# Designing a nanobody against an HTH crp-type domain-containing protein

The target is an HTH crp-type domain-containing protein from *Scardovia inopinata*.

Target sequence: MPKVEDRLTAFFTDLANKNQSSRVHLPISLSELASYLGTSPETLSRQMTLAAQEGRIIKLGRGNYQVKR

Starting nanobody, numbered sequentially along the chain: QVQLVESGGGLVQAGGSLRLSCAASGLTSSIVVTGWFRQAPGKEREFVAAITTRDRIEYADSVKGRFTISRDNSKNTQYLQMNSLKPEDTAVYYCAAQVWDFRDDEDGNVYWGQGTQVTVSS

In silico complex, binder last:
């Protein structure tokens, strides 16, 4: 079973690929994303924070993100 | 609350340089990413550069090698050094700060400055 970090990364990467853009709109709430990824909102929040601190995502506004590698 | 104030914009000839500053105040300890976006007339706001609290730096491809982002933690200020400027760099430049407090229906996780105009003449 991939770790939550890996499932989160795959989710944003797949969304970016689907949009053919590094700018993505999250179509669900963060609470719904946590459920979708099989994790708690607190764990998702921690993983999103780490991703931002490492430069893997940049929040652009409500539900909108820039995905970086 | 975080407040951001940009400075350093102006008019410059192609090939010239400008240094933008963004001073942050308020609850600055909650900031995890700071950076710059720009918006040219008739275009969407686009990412320029960012620096994280772990000193990871990201640039848009269009500015790599010409722009350098840096941070002075003692002044809660980050800088964008813009060299070899081109007319295509003409835009309003916005400082942005991401704070971390993820919640459902989240608004306000990103704070924006008022913007500073950069105009590059040929």
């Amino acid at each position: 079973m991939p770790k939550v970090e890996d499932r989160l990364t795959a989710f944003f990467t797949d969304l970016a690929n689907k949009n053919q853009s590094s700018r993505v709109h999250l179509p669900i709430s963060l609470s719904e994303l946590a459920s979708y990824l099989g994790t708690s909102p607190e764990t998702l929040s921690r993983q999103m924070t780490l991703a931002a601190q490492e430069g893997r995502i940049i929040k652009l506004g409500r539900g909108n993100y820039q995905v970086k590698r | 609350q975080v407040q951001l104030v940009e400075s350093g914009g102006g008019l410059v000839q192609a090939g010239g340089s400008l240094r933008l500053s963004c001073a942050a105040s308020g609850l600055t300890s909650s900031i995890v990413v700071t950076g710059w976006f720009r918006q040219a007339p008739g275009k969407e706001r686009e990412f320029v550069a960012a620096i994280t609290t772990r000193d990871r730096i990201e640039y848009a491809d269009s500015v790599k090698g010409r722009f350098t982002i840096s941070r002075d933690n003692s002044k809660n200020t980050q800088y964008l050094q813009m060299n070899s400027l081109k007319p295509e760099d003409t835009a309003v430049y916005y400082c942005a700060a991401q704070v971390w407090d993820f919640r459902d229906d989240e608004d306000g996780n990103v704070y924006w400055g008022q913007g500073t105009q950069v105009t590059v003449s040929s």

All structures and binding effects described here are computed predictions, and none has been measured.

## Step 1: E58N and E106D

The E58N/E106D variant shows essentially unchanged predicted binding, so the starting design remains the current lead. That design has no reliable docked position. In the variant, N58 in CDR2 hydrogen-bonds to the backbone of target G55 and rests against target K68, while D106 in CDR3 grazes target L30 and K59. These contacts bring no clear gain.

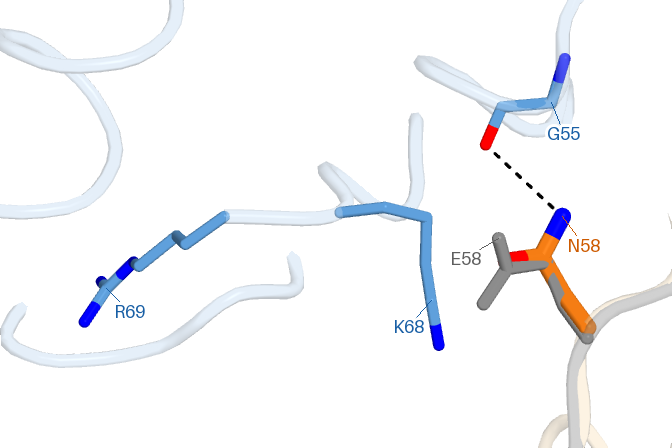
E58N near target G55, K68 and R69, with the old side chain in gray, the new one in orange and target residues in blue. Here and below, any dashes link polar atoms that lie close in one sampled model; the description keeps to bonds found in a majority of the models.

## Step 2: F102M and R103D

The F102M/R103D variant is predicted to associate about as readily as the current lead and is not kept. CDR3 trades an aromatic ring for a flexible chain and a positive charge for a negative one, but the binder still has no settled pose.

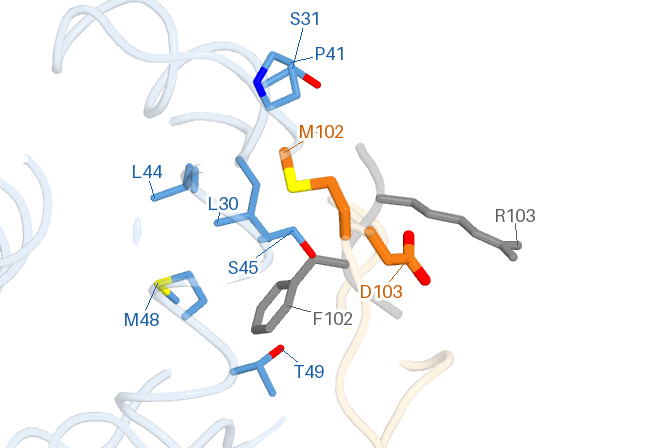
F102M and R103D with target L30, S45, M48 and T49.

## Step 3: T52N and R54V

With T52N and R54V, the binder is predicted to hold the target less firmly, and both are dropped. CDR2 gains an amide and loses a long, positive side chain. Without a dependable pose, no contact explains the decline.

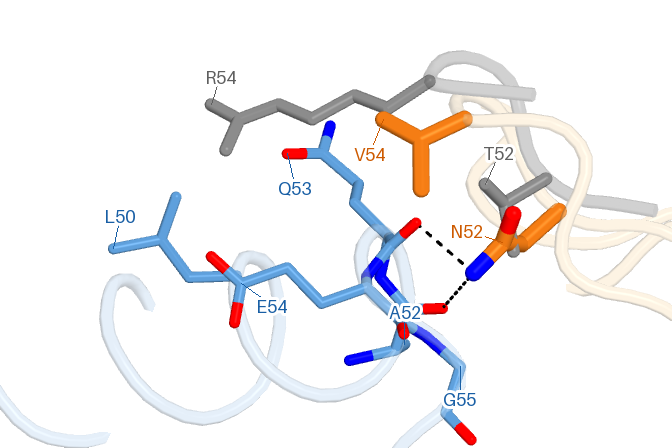
T52N and R54V with target A52, Q53, E54 and G55.

## Step 4: V33S and D107Q

The V33S/D107Q variant shows about the same computed binding, and the current lead stands. Making CDR1 more polar and removing a negative charge from CDR3 leaves the binding mode unresolved.

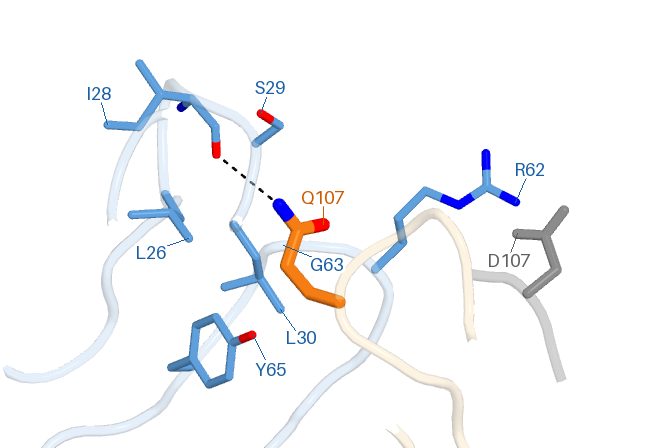
D107Q with target L30, R62 and Y65, the old binder overlaid on the new pose.

## Step 5: T53Y and E106Y

The T53Y/E106Y variant is expected to associate less readily than the current lead and is set aside. Tyrosine offers a broad packing surface, but adding one each to CDR2 and CDR3 yields no well-defined interface.

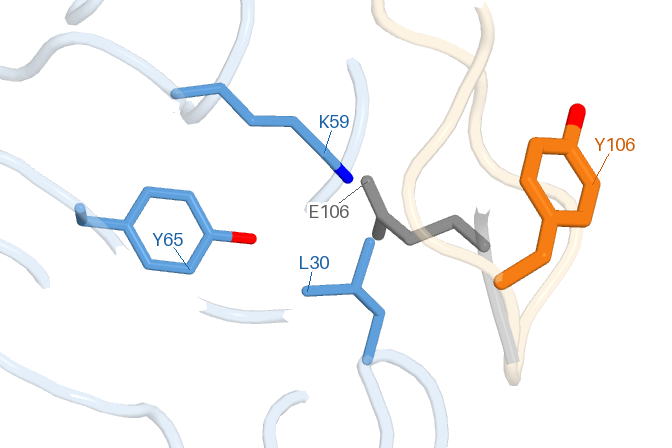
E106Y with target L30, K59 and Y65.

## Step 6: T53M and E106K

With T53M and E106K, the modelled binder holds the target less firmly, so neither is retained. The same two positions now carry flexible side chains, with the charge reversed at 106. Docking remains too uncertain to show which is responsible.

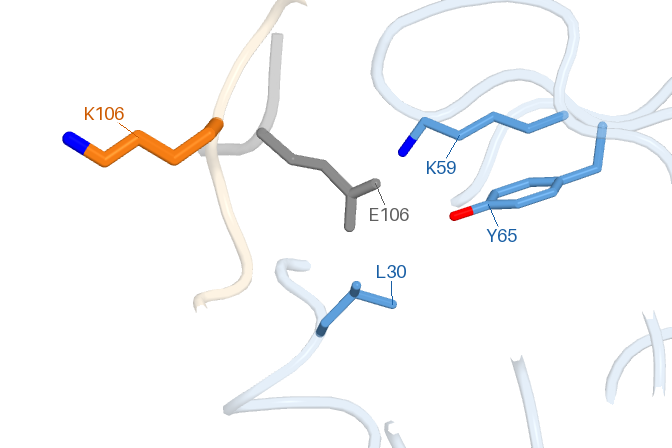
E106K with target L30, K59 and Y65.

## Step 7: R54T and E106W

The R54T/E106W variant shows reduced predicted binding and is discarded. It replaces a charge in CDR2 with a small polar group and one in CDR3 with a bulky ring. Again there are no trustworthy contacts to interpret.

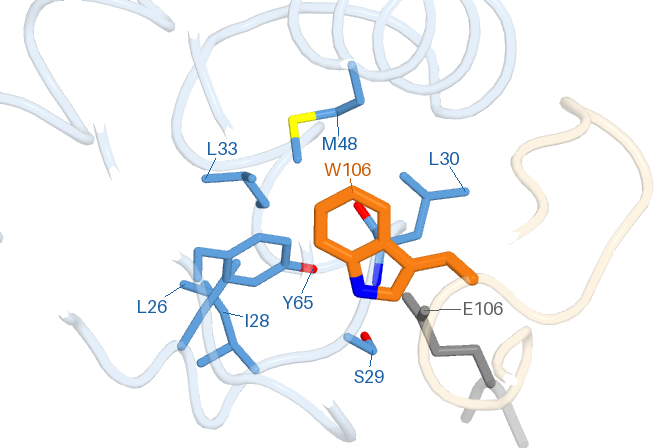
E106W with target L30, L33, M48 and Y65, the old binder overlaid on the new pose.

## Step 8: R103I and E106L

The R103I/E106L variant is computed to associate about as readily as the current lead, which stays in place. Exchanging two charged CDR3 residues for hydrophobic ones is not enough to define a pose.

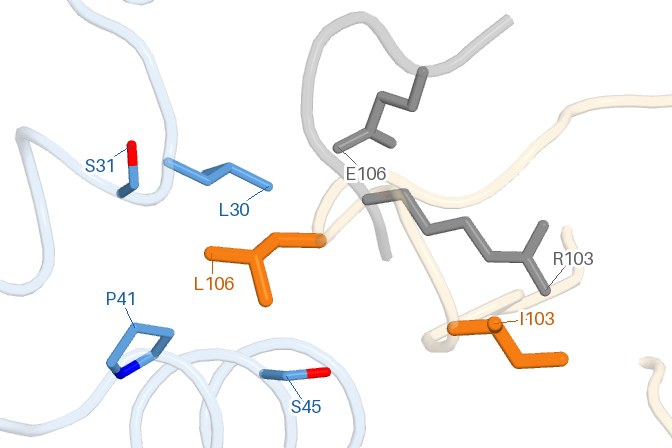
E106L and R103I with target L30, S31, P41 and S45, the old binder overlaid on the new pose.

## Step 9: R54Q and F102W

With R54Q and F102W, the binder is expected to hold the target less firmly, and the pair is rejected. The pose is still undetermined. All three variants lacking binder R54 have fared worse, which hints that the arginine is useful, although each carries a second mutation.

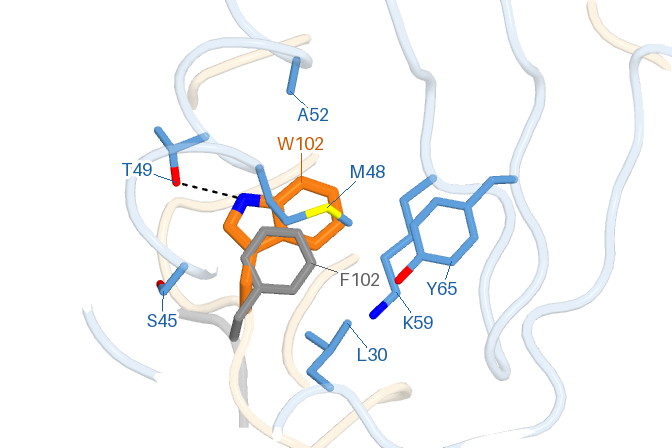
F102W with target M48, T49, A52 and K59.

## Step 10: V32I and N109F

The V32I/N109F variant shows greatly improved predicted binding and becomes the current lead. Where there was no reliable pose, I32 in CDR1 now lies against Q53 of a target helix, and F109 in CDR3 packs against I58 and L60 of a target strand.

Both mutations add nonpolar surface. A phenyl ring suits those two aliphatic target residues better than a polar amide does, and burying them plausibly anchors the binder. The mutations arrive together, however, so neither can take the credit alone.

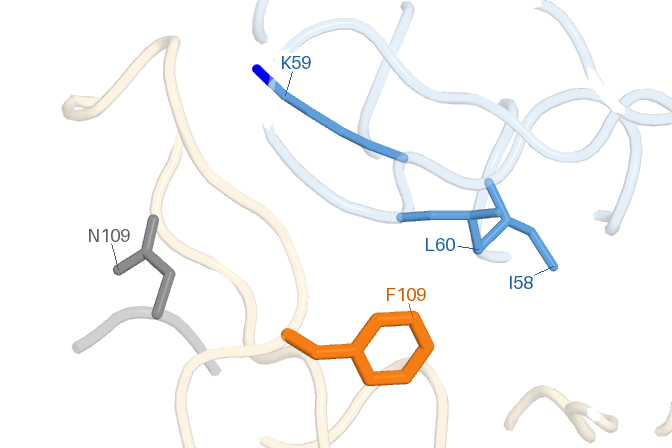
N109F with target I58, K59 and L60, the old binder overlaid on the new pose.

## Step 11: E58N and E106D

The E58N/E106D variant is now predicted to associate more readily than the current lead and replaces it. Binder E58 packs against target I58, Q66 and K68, with a hydrogen bond to Q66 and a salt bridge to K68. N58 gives up the salt bridge, keeps the I58 and Q66 contacts, and bonds to the backbone of target G55. Unlike a carboxylate, its amide can donate hydrogen bonds as well as accept them.

Binder D106, like the glutamate before it, only brushes the target. Elsewhere, the binder's I57 backbone bonds to target K68 and binder D61 bonds to target S22, while binder F109 loses target L60. This same pair made no clear difference in step 1, so its benefit seems to depend on the mutations from step 10.

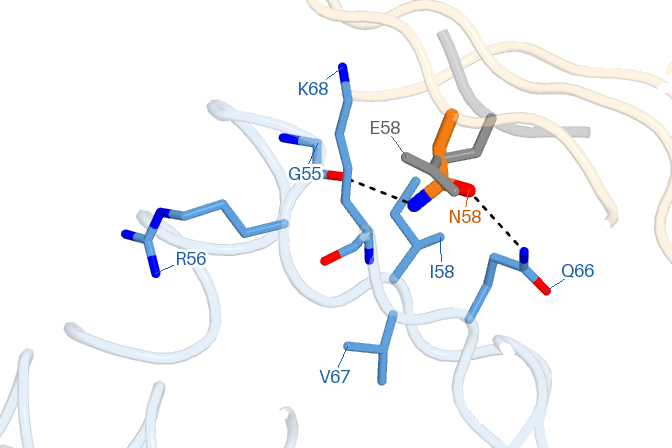
E58N with target G55, I58, Q66 and K68.

## Step 12: T53N and D105S

With T53N and D105S, the binder is predicted to hold the target more firmly, and this variant becomes the current lead. Binder T53 in CDR2 has no steady contact, whereas the longer N53 hydrogen-bonds to target Q53. In CDR3, D105 only skims target K59, but S105 bonds to it through the binder's backbone. The small, neutral serine may let the loop settle differently, though either mutation could account for the gain.

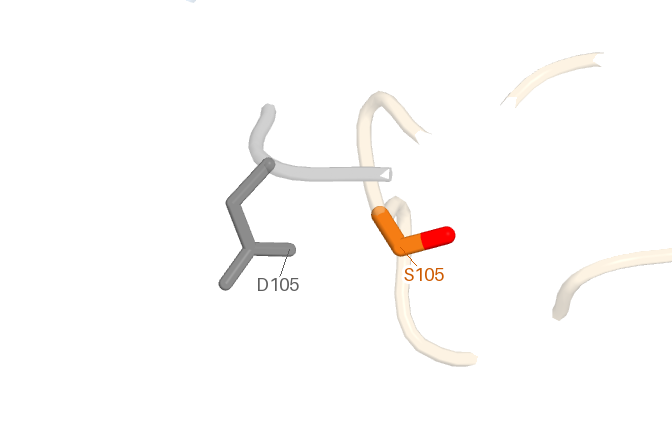
D105S, the old binder overlaid on the new pose, with no target residue near enough to draw.

## Step 13: W100Y and F102P

The W100Y/F102P variant shows about the same predicted binding and is not adopted. In CDR3, W100 packs against target T49 and Q53, while the smaller Y100 reaches only T49. Neither residue at binder position 102 makes steady contact. The bond from binder N53 to target Q53 also disappears, suggesting that it is not essential by itself.

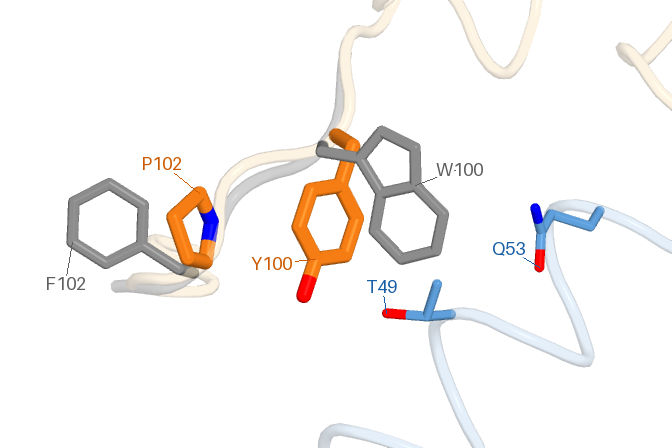
W100Y and F102P with target T49 and Q53.

## Step 14: T52P and R56F

The T52P/R56F variant is computed to associate far less readily than the current lead and is rejected. In CDR2, T52 hydrogen-bonds to the backbone of target Q53, and R56 forms a salt bridge with target E54. P52 has no hydroxyl and merely rests on target E54 and G55. F56 makes a backbone bond with target E54 and packs more widely, but cannot pair with its charge.

Binder W100 gains contacts, yet binder V33 leaves target A52, and binder N53 and N58 lose their bonds to target Q53 and Q66. The extra packing apparently cannot replace this polar network.

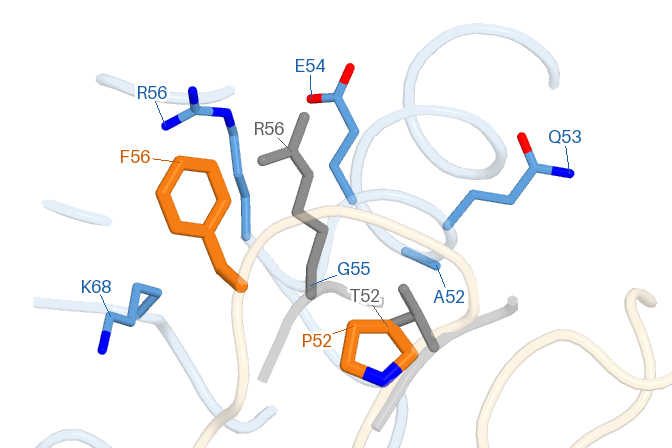
R56F and T52P with target Q53, E54, G55 and K68.

## Step 15: N53G and D106N

With N53G and D106N, the modelled binder holds the target less firmly, so the current lead stands. Glycine has no side chain to bond with target Q53. In the current lead, binder D106 makes a backbone-to-backbone bond with target R62, whereas N106 only grazes K59 and the target helix around T49.

Binder S105 also loses its bond to target K59. New contacts from binder D104 to target S45 and binder F109 to target L60 do not compensate. A shift of CDR3 may therefore contribute to the decline.

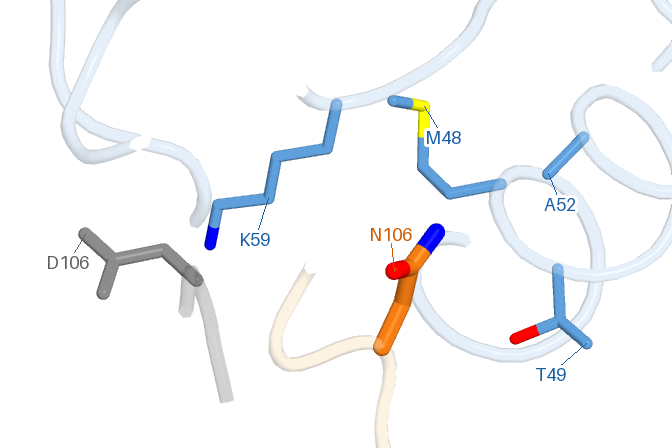
D106N with target M48, T49, A52 and K59, the old binder overlaid on the new pose.

## Step 16: R54L and N58S

The R54L/N58S variant shows sharply reduced predicted binding and is dropped. Binder L54 still packs against target Q53 but cannot form the arginine's salt bridge with target E54. The shorter S58 retains contact with target I58 while losing the bonds to target G55 and Q66.

Binder F47 gains packing on target I58, but the backbones of binder I57 and Y59 release target K68 and Q66, and binder D61 loses its bond to the backbone of target S22. The two mutations appear to loosen this whole stretch.

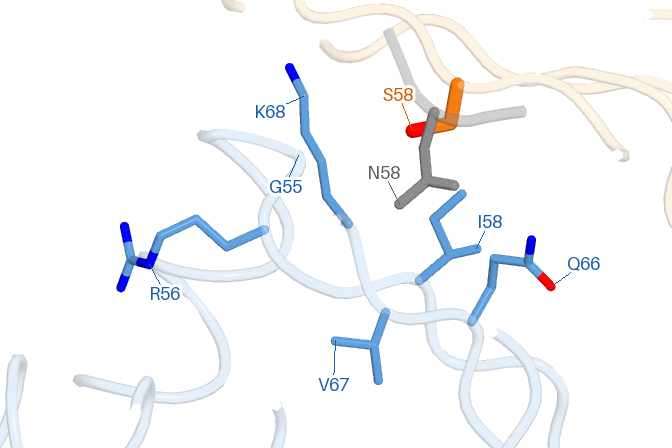
N58S with target G55, I58, Q66 and K68.

## Step 17: Y59Q and Q98Y

The Y59Q/Q98Y variant is expected to associate much less readily than the current lead and is not kept. Position 59 in CDR2 bonds to target Q66 through its backbone with either side chain. In CDR3, Q98 hydrogen-bonds to the backbone of target K59, whereas the bulkier Y98 makes only glancing contacts.

Despite some new packing elsewhere, binder V33 loses target A52 and binder N53 loses its bond to target Q53. A poor fit at 98 is a plausible cause, but a cost from Y59Q cannot be excluded.

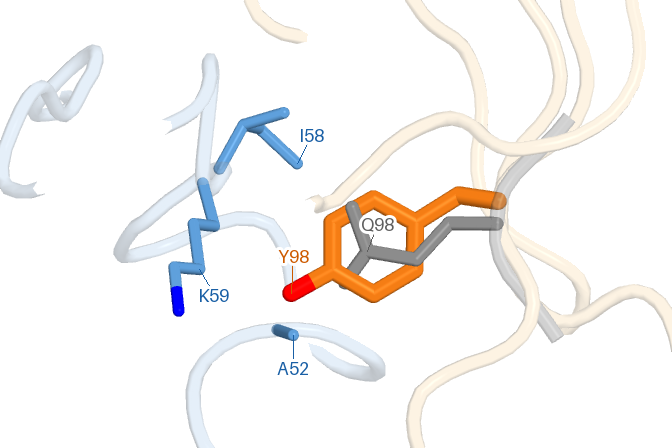
Q98Y with target A52, I58 and K59.

## The final design

The best design is the lead from step 12, carrying V32I, T53N, E58N, D105S, E106D and N109F. It has a confidently modelled interface and far better predicted binding than the start.

Final sequence: QVQLVESGGGLVQAGGSLRLSCAASGLTSSIIVTGWFRQAPGKEREFVAAITNRDRINYADSVKGRFTISRDNSKNTQYLQMNSLKPEDTAVYYCAAQVWDFRDSDDGFVYWGQGTQVTVSS

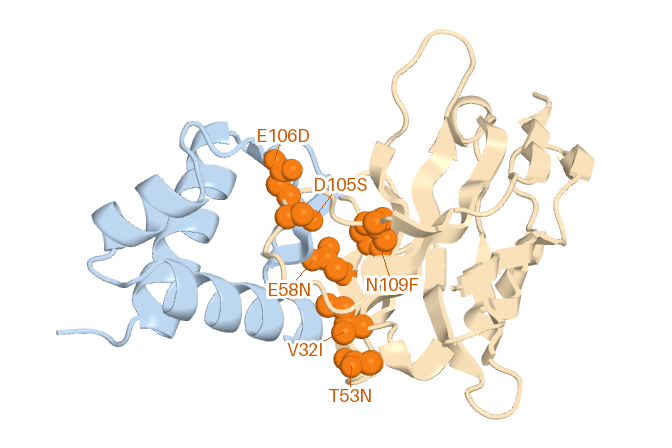
The whole final complex, with the target in pale blue, the binder in pale orange and side chains that differ from the start as orange spheres.

## What this target wants from a binder

The predictions favor nonpolar cover for the target's strands, with binder F109 on I58, F37 on L60, and F47 on L60 and Q66. Along the target helix, binder I32, V33 and an aromatic residue at 100 pack against Q53, A52 and T49.

They also favor specific polar partners. Binder R54 and R56 pair with target E54, and binder T52 and N53 bond to target Q53. The binder's N58 amide reaches target G55 and Q66, its Q98 amide reaches the target K59 backbone, and its D61 engages target S22 and R69. Backbone bonds from binder positions 57, 59, 105 and 106 complete the interface, with serine and aspartate favored at the last two.

The changes to avoid are those that remove the CDR2 arginines, trade hydrogen-bonding side chains for bulk, or shorten the binder's amides at 53 and 58. Because every mutation was tested in a pair, these preferences remain inferences about individual positions.